Side-chain swaps in an antibody Fv against holo-ACP synthase

The target was holo-ACP synthase from Faecalibaculum rodentium: MIEGTGCDLVRISRIDRYLDQLETRILSQADRRLAAGFSRKRRLEFAAGRFALKESLVKAFHGTRTAGSFLIETGESGQPVVVGERLRISCSVSHDGEYAMAWVVVES

The starting VH and VL, each numbered sequentially along its chain, were: VH: EVQLVESGGGLVQPGGSLRLSCAASGFNVRDYEMHWVRQAPGKGLEWVASIYVELGMPYYADSVKGRFTISADTSKNTAYLQMNSLRAEDTAVYYCARSLSDNDDSLAYWGQGTLVTVSS VL: DIQMTQSPSSLSASVGDRVTITCRASQSIGNNLAWYQQKPGKAPKLLIYSASSLQSGVPSRFSGSRSGTDFTLTISSLQPEDFATYYCQQGFSYPLTFGQGTKVEIK

Predicted structure:
């Protein structure tokens, strides 16, 4: 049974001047180390995707969960993985130069 | 340096209203969750309200739903708590707090508190 | 709603003692647990976040640990400035909830 869904669209240019602060705010330590090796364009896309994913998760749980309660890791293929949840969470992030988007499906 | 300064507390009659302000410096309120926590005289801490400012999503304790409104004005870098239909049990010191980060909702920074007294 | 059951409600101790305060969550909260210190007339101060991470500026005699839904704050050697009230708080879900507090007093 689907318990919730969420999606979010982030204009990447919106975060450009705030990239360092956003990375500190939303990325795990491991993901910040990963992003440190990226070009600035790749950093922007990565951070915007994680921001969109956090916002999508908050929406998918109907505002009952804090944003900080979600643990997001980077999988072996570079995909985002939400870990430590008793419900099944499927998510995806995509970007196209100007926007990043994320969506989430939460299932019981 | 992160600082939070509450204001707007005072003495008010039951049924009255007050608006508390939390002026923030050293960070942008847009980037964090902002919180109000209260403490009645001689009692423990009670969470009152939170706002996830970027999404504009407020959250309230059941004891204040429908009476209190949390908000933020990013242009003034200030969070607010509008308190309506005040009751004697709302008497407390009200603290403003900021979360540590999006990765941790611990209340890392606190203001000094502002006293609200609801009495006839 | 997630209940945070804190114990003991008060304790008396001497300078140099090892002090342990516990907090139990009514359901799983992962590591979303914070510990605060509050002195009379002052705002609470964050000591521990993420169950076991020490906040900047907090002395290393403070530590936190987790076993399932049981959380522990430990002061390895109590100092005169540590006489205060301590609170745990879960940050997993709304409503955010605090334990009822533990007052640490001088013996």
């Amino acid at each position: 049974m689907i318990e919730g869904t969420g999606c979010d669209l982030v204009r990447i240019s919106r975060i450009d001047r705030y990239l360092d602060q956003l990375e500190t705010r939303i990325l795990s330590q491991a993901d910040r180390r990963l992003a440190a090796g990226f070009s600035r364009k790749r950093r922007l896309e990565f951070a915007a995707g994680r921001f969109a994913l956090k916002e999508s998760l908050v929406k998918a749980f109907h505002g009952t969960r804090t944003a900080g309660s979600f643990l997001i890791e980077t999988g072996e293929s570079g995909q985002p993985v939400v870990v430590g949840e008793r419900l099944r969470i499927s998510c995806s992030v995509s970007h196209d130069g100007e926007y990043a988007m994320a969506w989430v499906v939460v299932e019981s | 340096e992160v600082q939070l300064v509450e204001s707007g507390g005072g003495l008010v009659q039951p049924g009255g209203s007050l608006r508390l302000s939390c002026a923030a410096s050293g960070f942008n309120v847009r980037d964090y969750e902002m919180h109000w926590v209260r403490q009645a005289p001689g009692k423990g801490l009670e969470w009152v309200a939170s706002i996830y400012v970027e999404l504009g999503m407020p959250y309230y304790a059941d004891s204040v739903k429908g009476r209190f409104t949390i908000s933020a004005d990013t242009s003034k870098n200030t969070a607010y708590l509008q308190m309506n239909s005040l009751r004697a049990e709302d008497t407390a010191v009200y603290y403003c707090a900021r979360s540590l980060s999006d990765n941790d909702d611990s209340l890392a920074y606190w203001g000094q508190g502002t006293l609200v007294t609801v009495s006839s | 709603d997630i209940q945070m059951t804190q114990s003991p409600s008060s304790l008396s101790a001497s300078v140099g003692d090892r002090v342990t305060i516990t907090c139990r969550a009514s359901q799983s909260i992962g590591n979303n647990l914070a510990w605060y210190q509050q002195k009379p007339g002052k705002a609470p101060k964050l000591l521990i976040y993420s169950a076991s991470s020490l906040q900047s500026g907090v002395p290393s005699r403070f530590s936190g640990s987790r076993s399932g839904t049981d959380f522990t704050l430990t002061i390895s050697s109590l100092q005169p400035e540590d006489f205060a009230t301590y609170y745990c708080q879960q940050g997993f879900s709304y409503p955010l909830t605090f334990g009822q507090g533990t007052k640490v007093e001088i013996k």

Every structure and outcome here was predicted by computer, with nothing measured in the lab.

1. The VH D102->A + VH D105->N candidate was predicted to bind about as tightly as the starting design, which remained the current lead. In CDR-H3, VH D102 had formed a salt bridge with target R25 and backbone hydrogen bonds to target R25, K54 and G68; alanine instead rested against target F51. VH N105 still touched target T66 but lacked the aspartate's hydrogen bonds. New links elsewhere, from VH D31 to target R14 and VH Y52 to target E55, may have compensated.

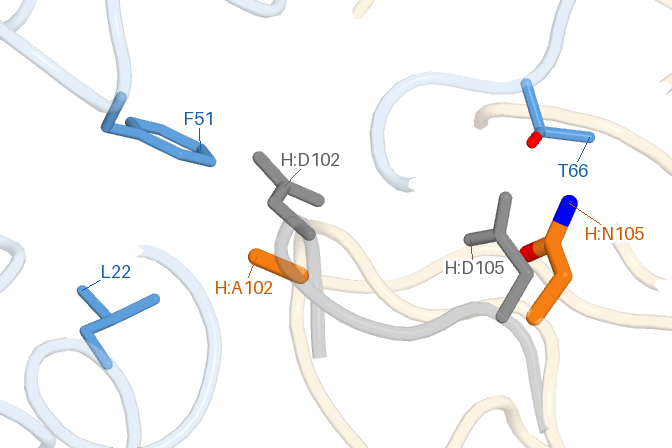
VH D102->A + VH D105->N near target L22, F51 and T66, with the old binder overlaid on the new pose, old side chains gray, new ones orange and target residues blue. Dashes in these pictures mark polar contacts in a single prediction; the discussion ignores those that don't recur across predictions.

2. VH S101->P + VH N103->G reduced predicted binding. The CDR-H3 proline gained contact with target Q21 and a backbone hydrogen bond to target R25, but glycine could not replace the asparagine's hydrogen bonds to target I26, L27 and K54. VH D31 also lost its salt bridge to target R25. The losses probably outweighed the gains, though neither swap was tested alone.

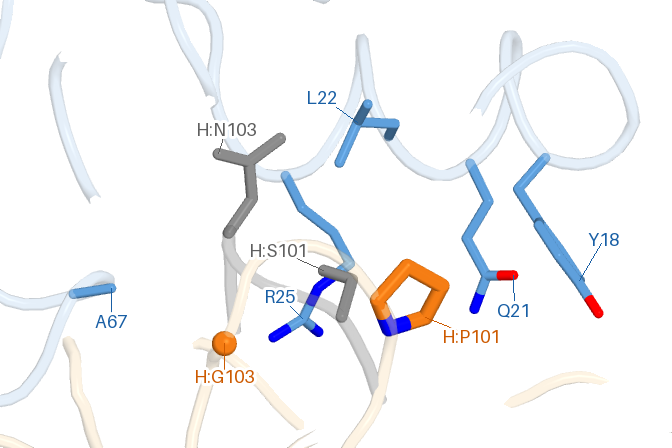
VH S101->P + VH N103->G near target Y18, Q21, R25 and A67, with the old binder overlaid on the new pose.

3. Introducing VH L55->F + VH Y59->F sharply lowered the predicted affinity. In CDR-H2, the leucine had lain against target E55, V58 and K59, and the tyrosine against target G63. The candidate could not be placed reliably on the target, so its contacts offered no explanation.

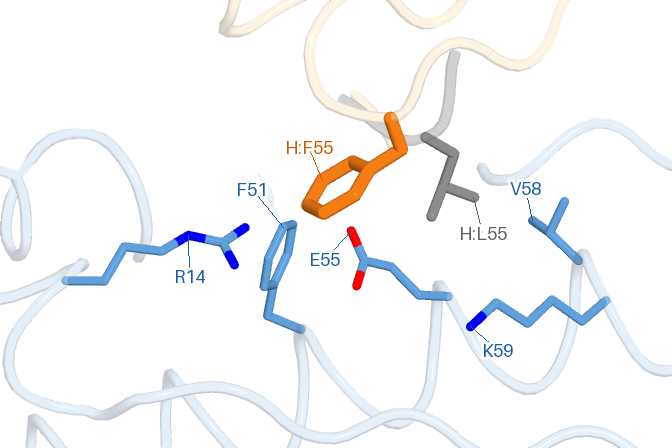
VH L55->F overlaid on the earlier pose, near target F51, E55, V58 and K59.

4. With VL G91->F + VL L96->P introduced, the computed affinity fell steeply. In CDR-L3, the glycine backbone had hydrogen-bonded to target T66, which the leucine only grazed. No dependable binding arrangement emerged. A bulky ring or a rigid proline might have distorted the loop, but that remained conjecture.

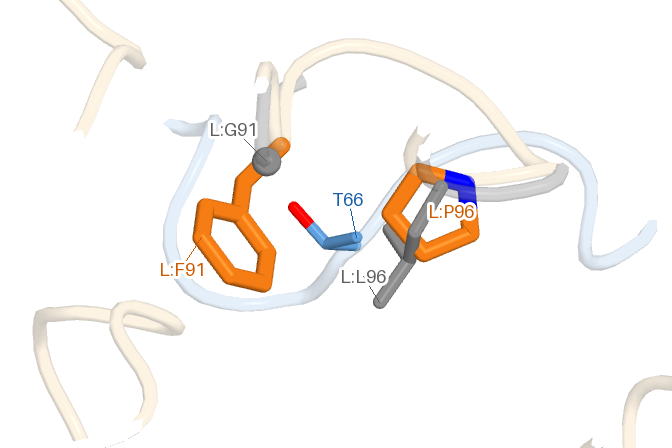
VL G91->F + VL L96->P overlaid on the earlier pose, near target T66.

5. For the candidate carrying VH L55->F + VL Y94->M, modelled association was strongly disfavored relative to the current lead. VL Y94 in CDR-L3 had lain along target R65 and T66, its backbone bonded to that of target T64. The new complex was too uncertain to interpret, and losing this ring could not be separated from enlarging the CDR-H2 leucine.

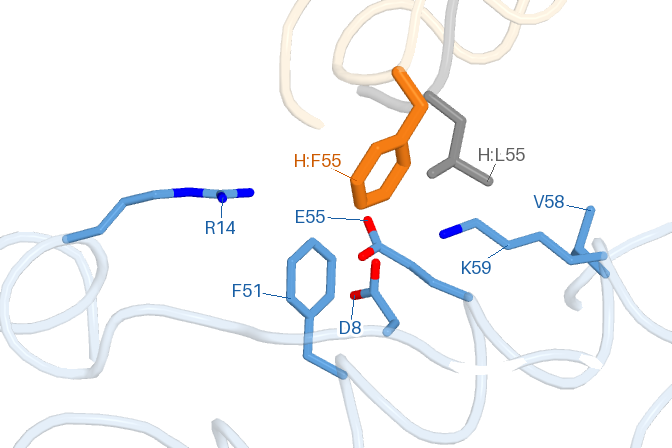
VH L55->F overlaid on the earlier pose, near target R14, F51, E55 and V58.

6. The VL S93->D + VL Y94->D candidate was predicted to bind far less tightly than the current lead. The serine had only brushed the target's T64 to T66 loop, whereas the tyrosine had pressed against it. Adjacent aspartates removed aromatic surface and added charges that are costly to bury, a possible cause that could not be checked without a trustworthy structure.

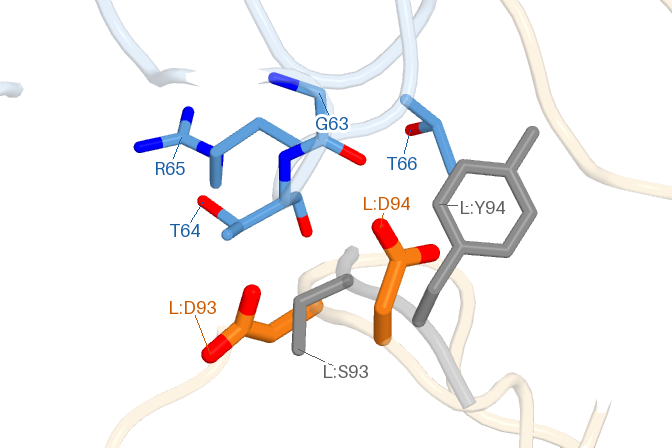
VL S93->D + VL Y94->D overlaid on the earlier pose, beside target G63, T64, R65 and T66.

7. VH N103->G + VH D105->S left predicted binding essentially unaltered. Glycine gave up the asparagine's hydrogen bonds but made a backbone bond with target G68, while serine kept only a faint contact with target T66. VH D31 again lost its salt bridge to target R25. These polar contacts may have been worth little overall, since water competes for the same groups.

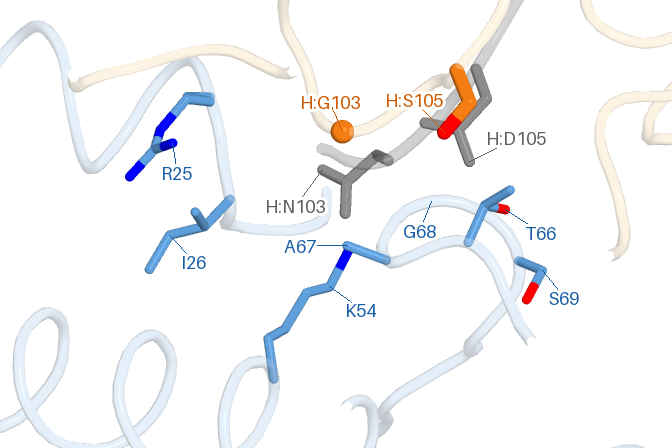
VH N103->G + VH D105->S near target I26, K54, T66 and G68.

8. Introducing VH D31->L + VH M57->R raised the predicted affinity, and this candidate became the current lead. In CDR-H1, leucine surrendered the salt bridge to target R25 but kept the backbone hydrogen bond and spread across target Y18, Q21 and R25. In CDR-H2, arginine exchanged methionine's contact with target V58 for a salt bridge to target E55, which also no longer sat close to the like charge of VH E54. Broader nonpolar contact, better charge pairing or both could have supplied the gain.

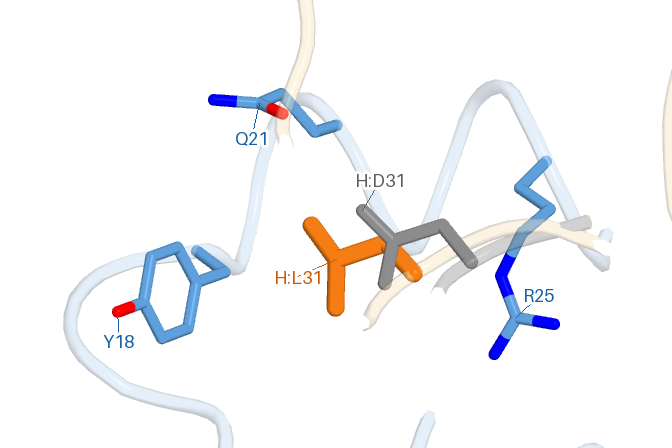
VH D31->L beside target Y18, Q21 and R25.

9. With VH D105->A introduced, the computed affinity rose, and the swap was carried forward. The CDR-H3 aspartate had both touched and hydrogen-bonded to target T66; alanine simply sat against it. The hydrogen bond probably had not repaid the cost of stripping water from a charged group.

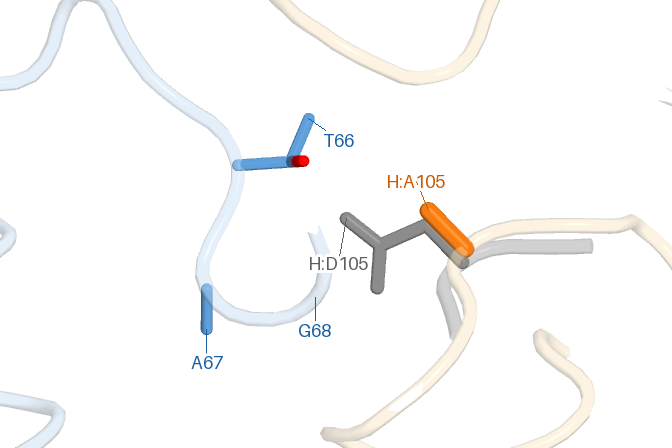
VH D105->A beside target T66, A67 and G68.

10. For the candidate carrying VH E33->D + VH E54->L, modelled association was favored over the current lead, and both swaps were kept. VH E33 in CDR-H1 had lacked a steady partner, yet the shorter aspartate formed a salt bridge with target R25. In CDR-H2, leucine traded a salt bridge to target R14 for contact with target L22 and F51, a hydrophobic patch suited to it. Elsewhere, VH R30 gained a hydrogen bond to target Y18 and VH D104 bonded to the backbone of target A67 and G68, while some other contacts with target R25 lapsed. Neither swap could be credited alone.

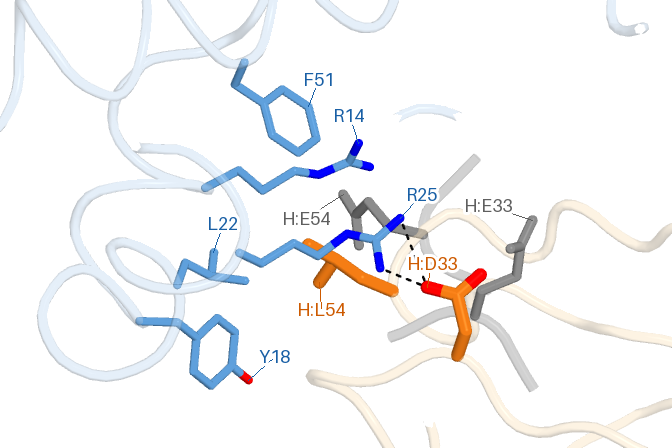
VH E33->D + VH E54->L near target R14, L22, R25 and F51.

11. The VH S99->N candidate was expected to bind less tightly than the current lead. Neither residue at this CDR-H3 position touched the target consistently. However, VH D104 lost its hydrogen bonds to target A67 and G68, suggesting that the larger side chain disturbed the loop indirectly. A restored backbone bond from VH L31 to target R25 apparently did not make up for it.

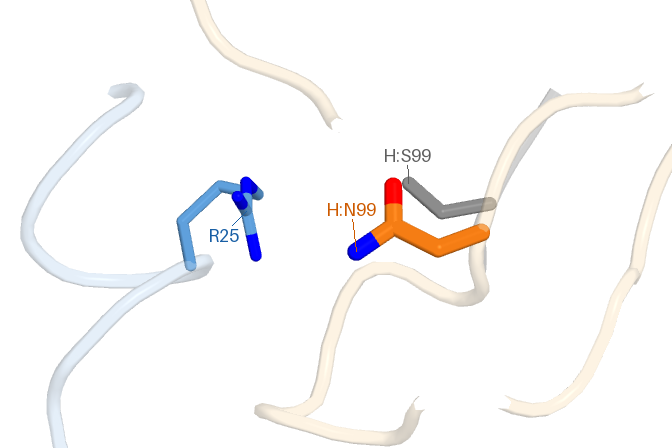
VH S99->N shown with target R25.

12. VL G91->N reduced predicted binding. Its backbone hydrogen bond to target T66 survived, but VH D33 lost its salt bridge to target R25 and VH D104 let go of target A67 and G68, even as other VH residues gained contact with target R25. Together with candidate 4, this suggested little room for a side chain at this CDR-L3 position.

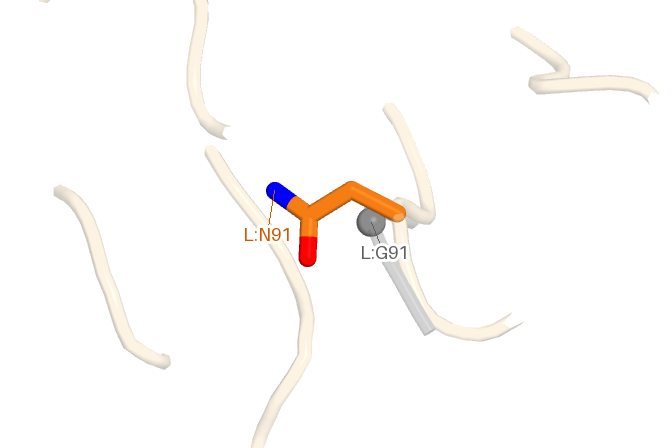
VL G91->N, with no target residue near enough to draw.

13. Introducing VH Y32->F + VL Y94->W kept the predicted affinity about level, and the current lead stayed. VH position 32 in CDR-H1 had no lasting target contact with or without its hydroxyl. Tryptophan reproduced the VL tyrosine's backbone bond to target T64 and its contact with target R65 and T66, so one aromatic ring seemed able to stand in for another.

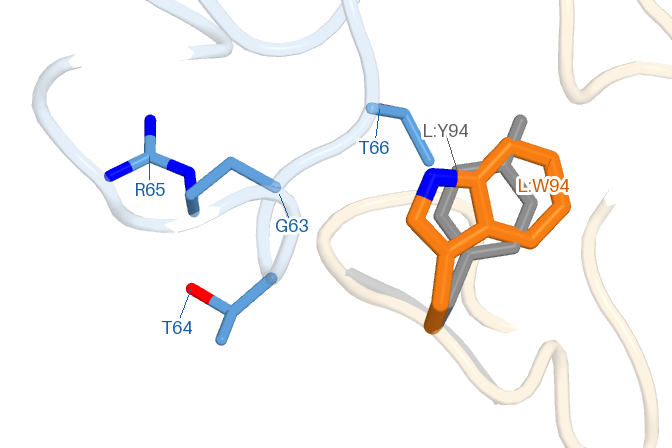
VL Y94->W beside target G63, T64, R65 and T66.

14. With VH L55->F + VL Y94->W introduced, the computed affinity held steady, and neither swap was adopted. Phenylalanine kept leucine's contacts with target F51 and E55 and reached target R14, while tryptophan retained target T64 and T66 but not R65. The steep losses of candidates 3 and 5 may therefore have come from their other swaps or from the earlier sequence background.

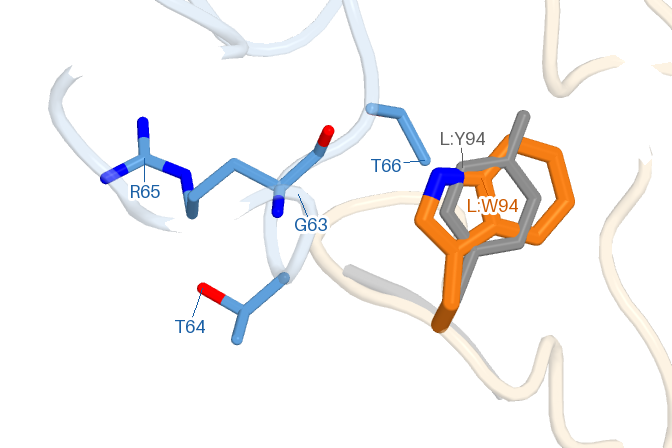
VL Y94->W alongside target residues G63 to T66.

15. For the candidate carrying VH L55->F + VH S99->N, modelled association was disfavored relative to the current lead. Phenylalanine touched target F51 and E55 as leucine had, and asparagine found no steady partner. VH Y52 slipped off target F51, and VH D104 again lost its bonds to target A67 and G68. The resemblance to candidate 11 made VH S99->N the likelier cause.

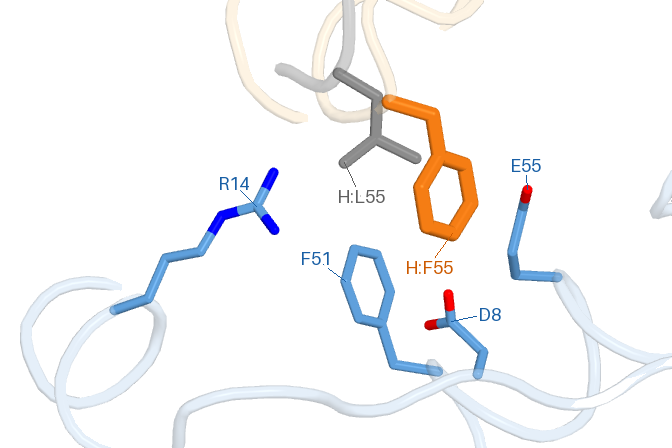
VH L55->F near target D8, R14, F51 and E55.

16. The VL Y94->W candidate was predicted to bind about as tightly as the current lead and did not replace it. Tryptophan preserved the backbone bond to target T64 and the contact with target T66. Contact with target R65 disappeared, as did that between VH Y52 and target F51. Tested alone, the larger ring appeared acceptable but offered no advantage.

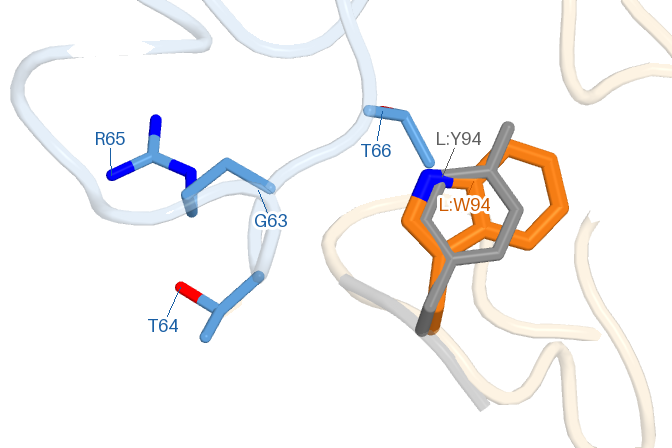
VL Y94->W shown with target T64, R65 and T66.

17. VH R30->E did not appreciably alter predicted binding and was not retained. The CDR-H1 arginine had leaned on target Y18 and hydrogen-bonded to it; glutamate kept only a hydrogen bond. A tyrosine hydroxyl can both donate and accept, which may explain why reversing the charge mattered so little.

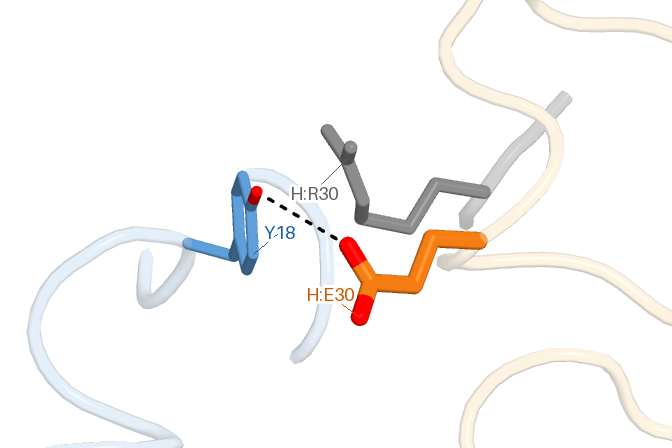
VH R30->E beside target Y18.

18. Introducing VH Y52->D + VH A105->D lowered the predicted affinity. The CDR-H2 tyrosine had rested on target R25 and F51; aspartate formed a salt bridge with the former but approached the like charge of target E55. Restoring VH D105 recovered its hydrogen bond to target T66, while VH D104 lost its bonds to target A67 and G68. The reversal of candidate 9 probably contributed, leaving the share of VH Y52->D uncertain.

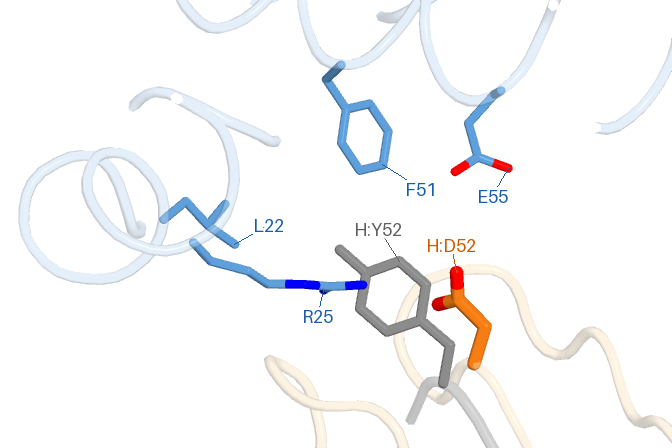
VH Y52->D near target L22, R25, F51 and E55.

The best design was candidate 10, which carried VH D31->L + VH E33->D + VH E54->L + VH M57->R + VH D105->A with VL unchanged. Its interface was modelled with confidence, and it was predicted to bind far better than the starting design.

Its sequences were: VH: EVQLVESGGGLVQPGGSLRLSCAASGFNVRLYDMHWVRQAPGKGLEWVASIYVLLGRPYYADSVKGRFTISADTSKNTAYLQMNSLRAEDTAVYYCARSLSDNDASLAYWGQGTLVTVSS VL: DIQMTQSPSSLSASVGDRVTITCRASQSIGNNLAWYQQKPGKAPKLLIYSASSLQSGVPSRFSGSRSGTDFTLTISSLQPEDFATYYCQQGFSYPLTFGQGTKVEIK

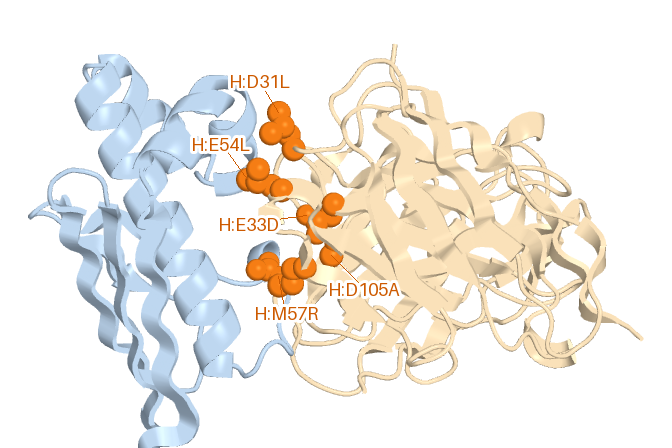
The whole final complex, with the target pale blue, the binder pale orange and side chains that differ from the start as orange spheres.

On the target's helices, the predictions favored nonpolar contact supported by well-placed charges. Leucines at VH 31 and 54 covered target Y18, Q21, L22 and F51, with VH Y52 and L55 also meeting target F51. VH D33 and D104 paired with target R25, and VH R57 with target E55. Several of these residues arrived in pairs, so their individual worth remained unresolved.

Along target T64 to S69, the predictions favored a small, uncharged alanine at VH 105, hydrogen bonds from VH D104 to the backbone of target A67 and G68, and a CDR-L3 that kept VL G91, F92 and an aromatic residue at 94, all bonding through their backbones. In the final background they also tolerated glutamate at VH 30 and, alongside VL W94, phenylalanine at VH 32 or 55.

The predictions argued against enlarging VL G91 or VH S99, placing aspartates at VL 93 and 94 together, restoring aspartate at VH 105 and, more tentatively, putting an acid near target E55. Every candidate predicted to bind less well than the final lead from which it was made had lost the bonds from VH D104 to target A67 and G68, which made them contacts worth checking even after a swap elsewhere.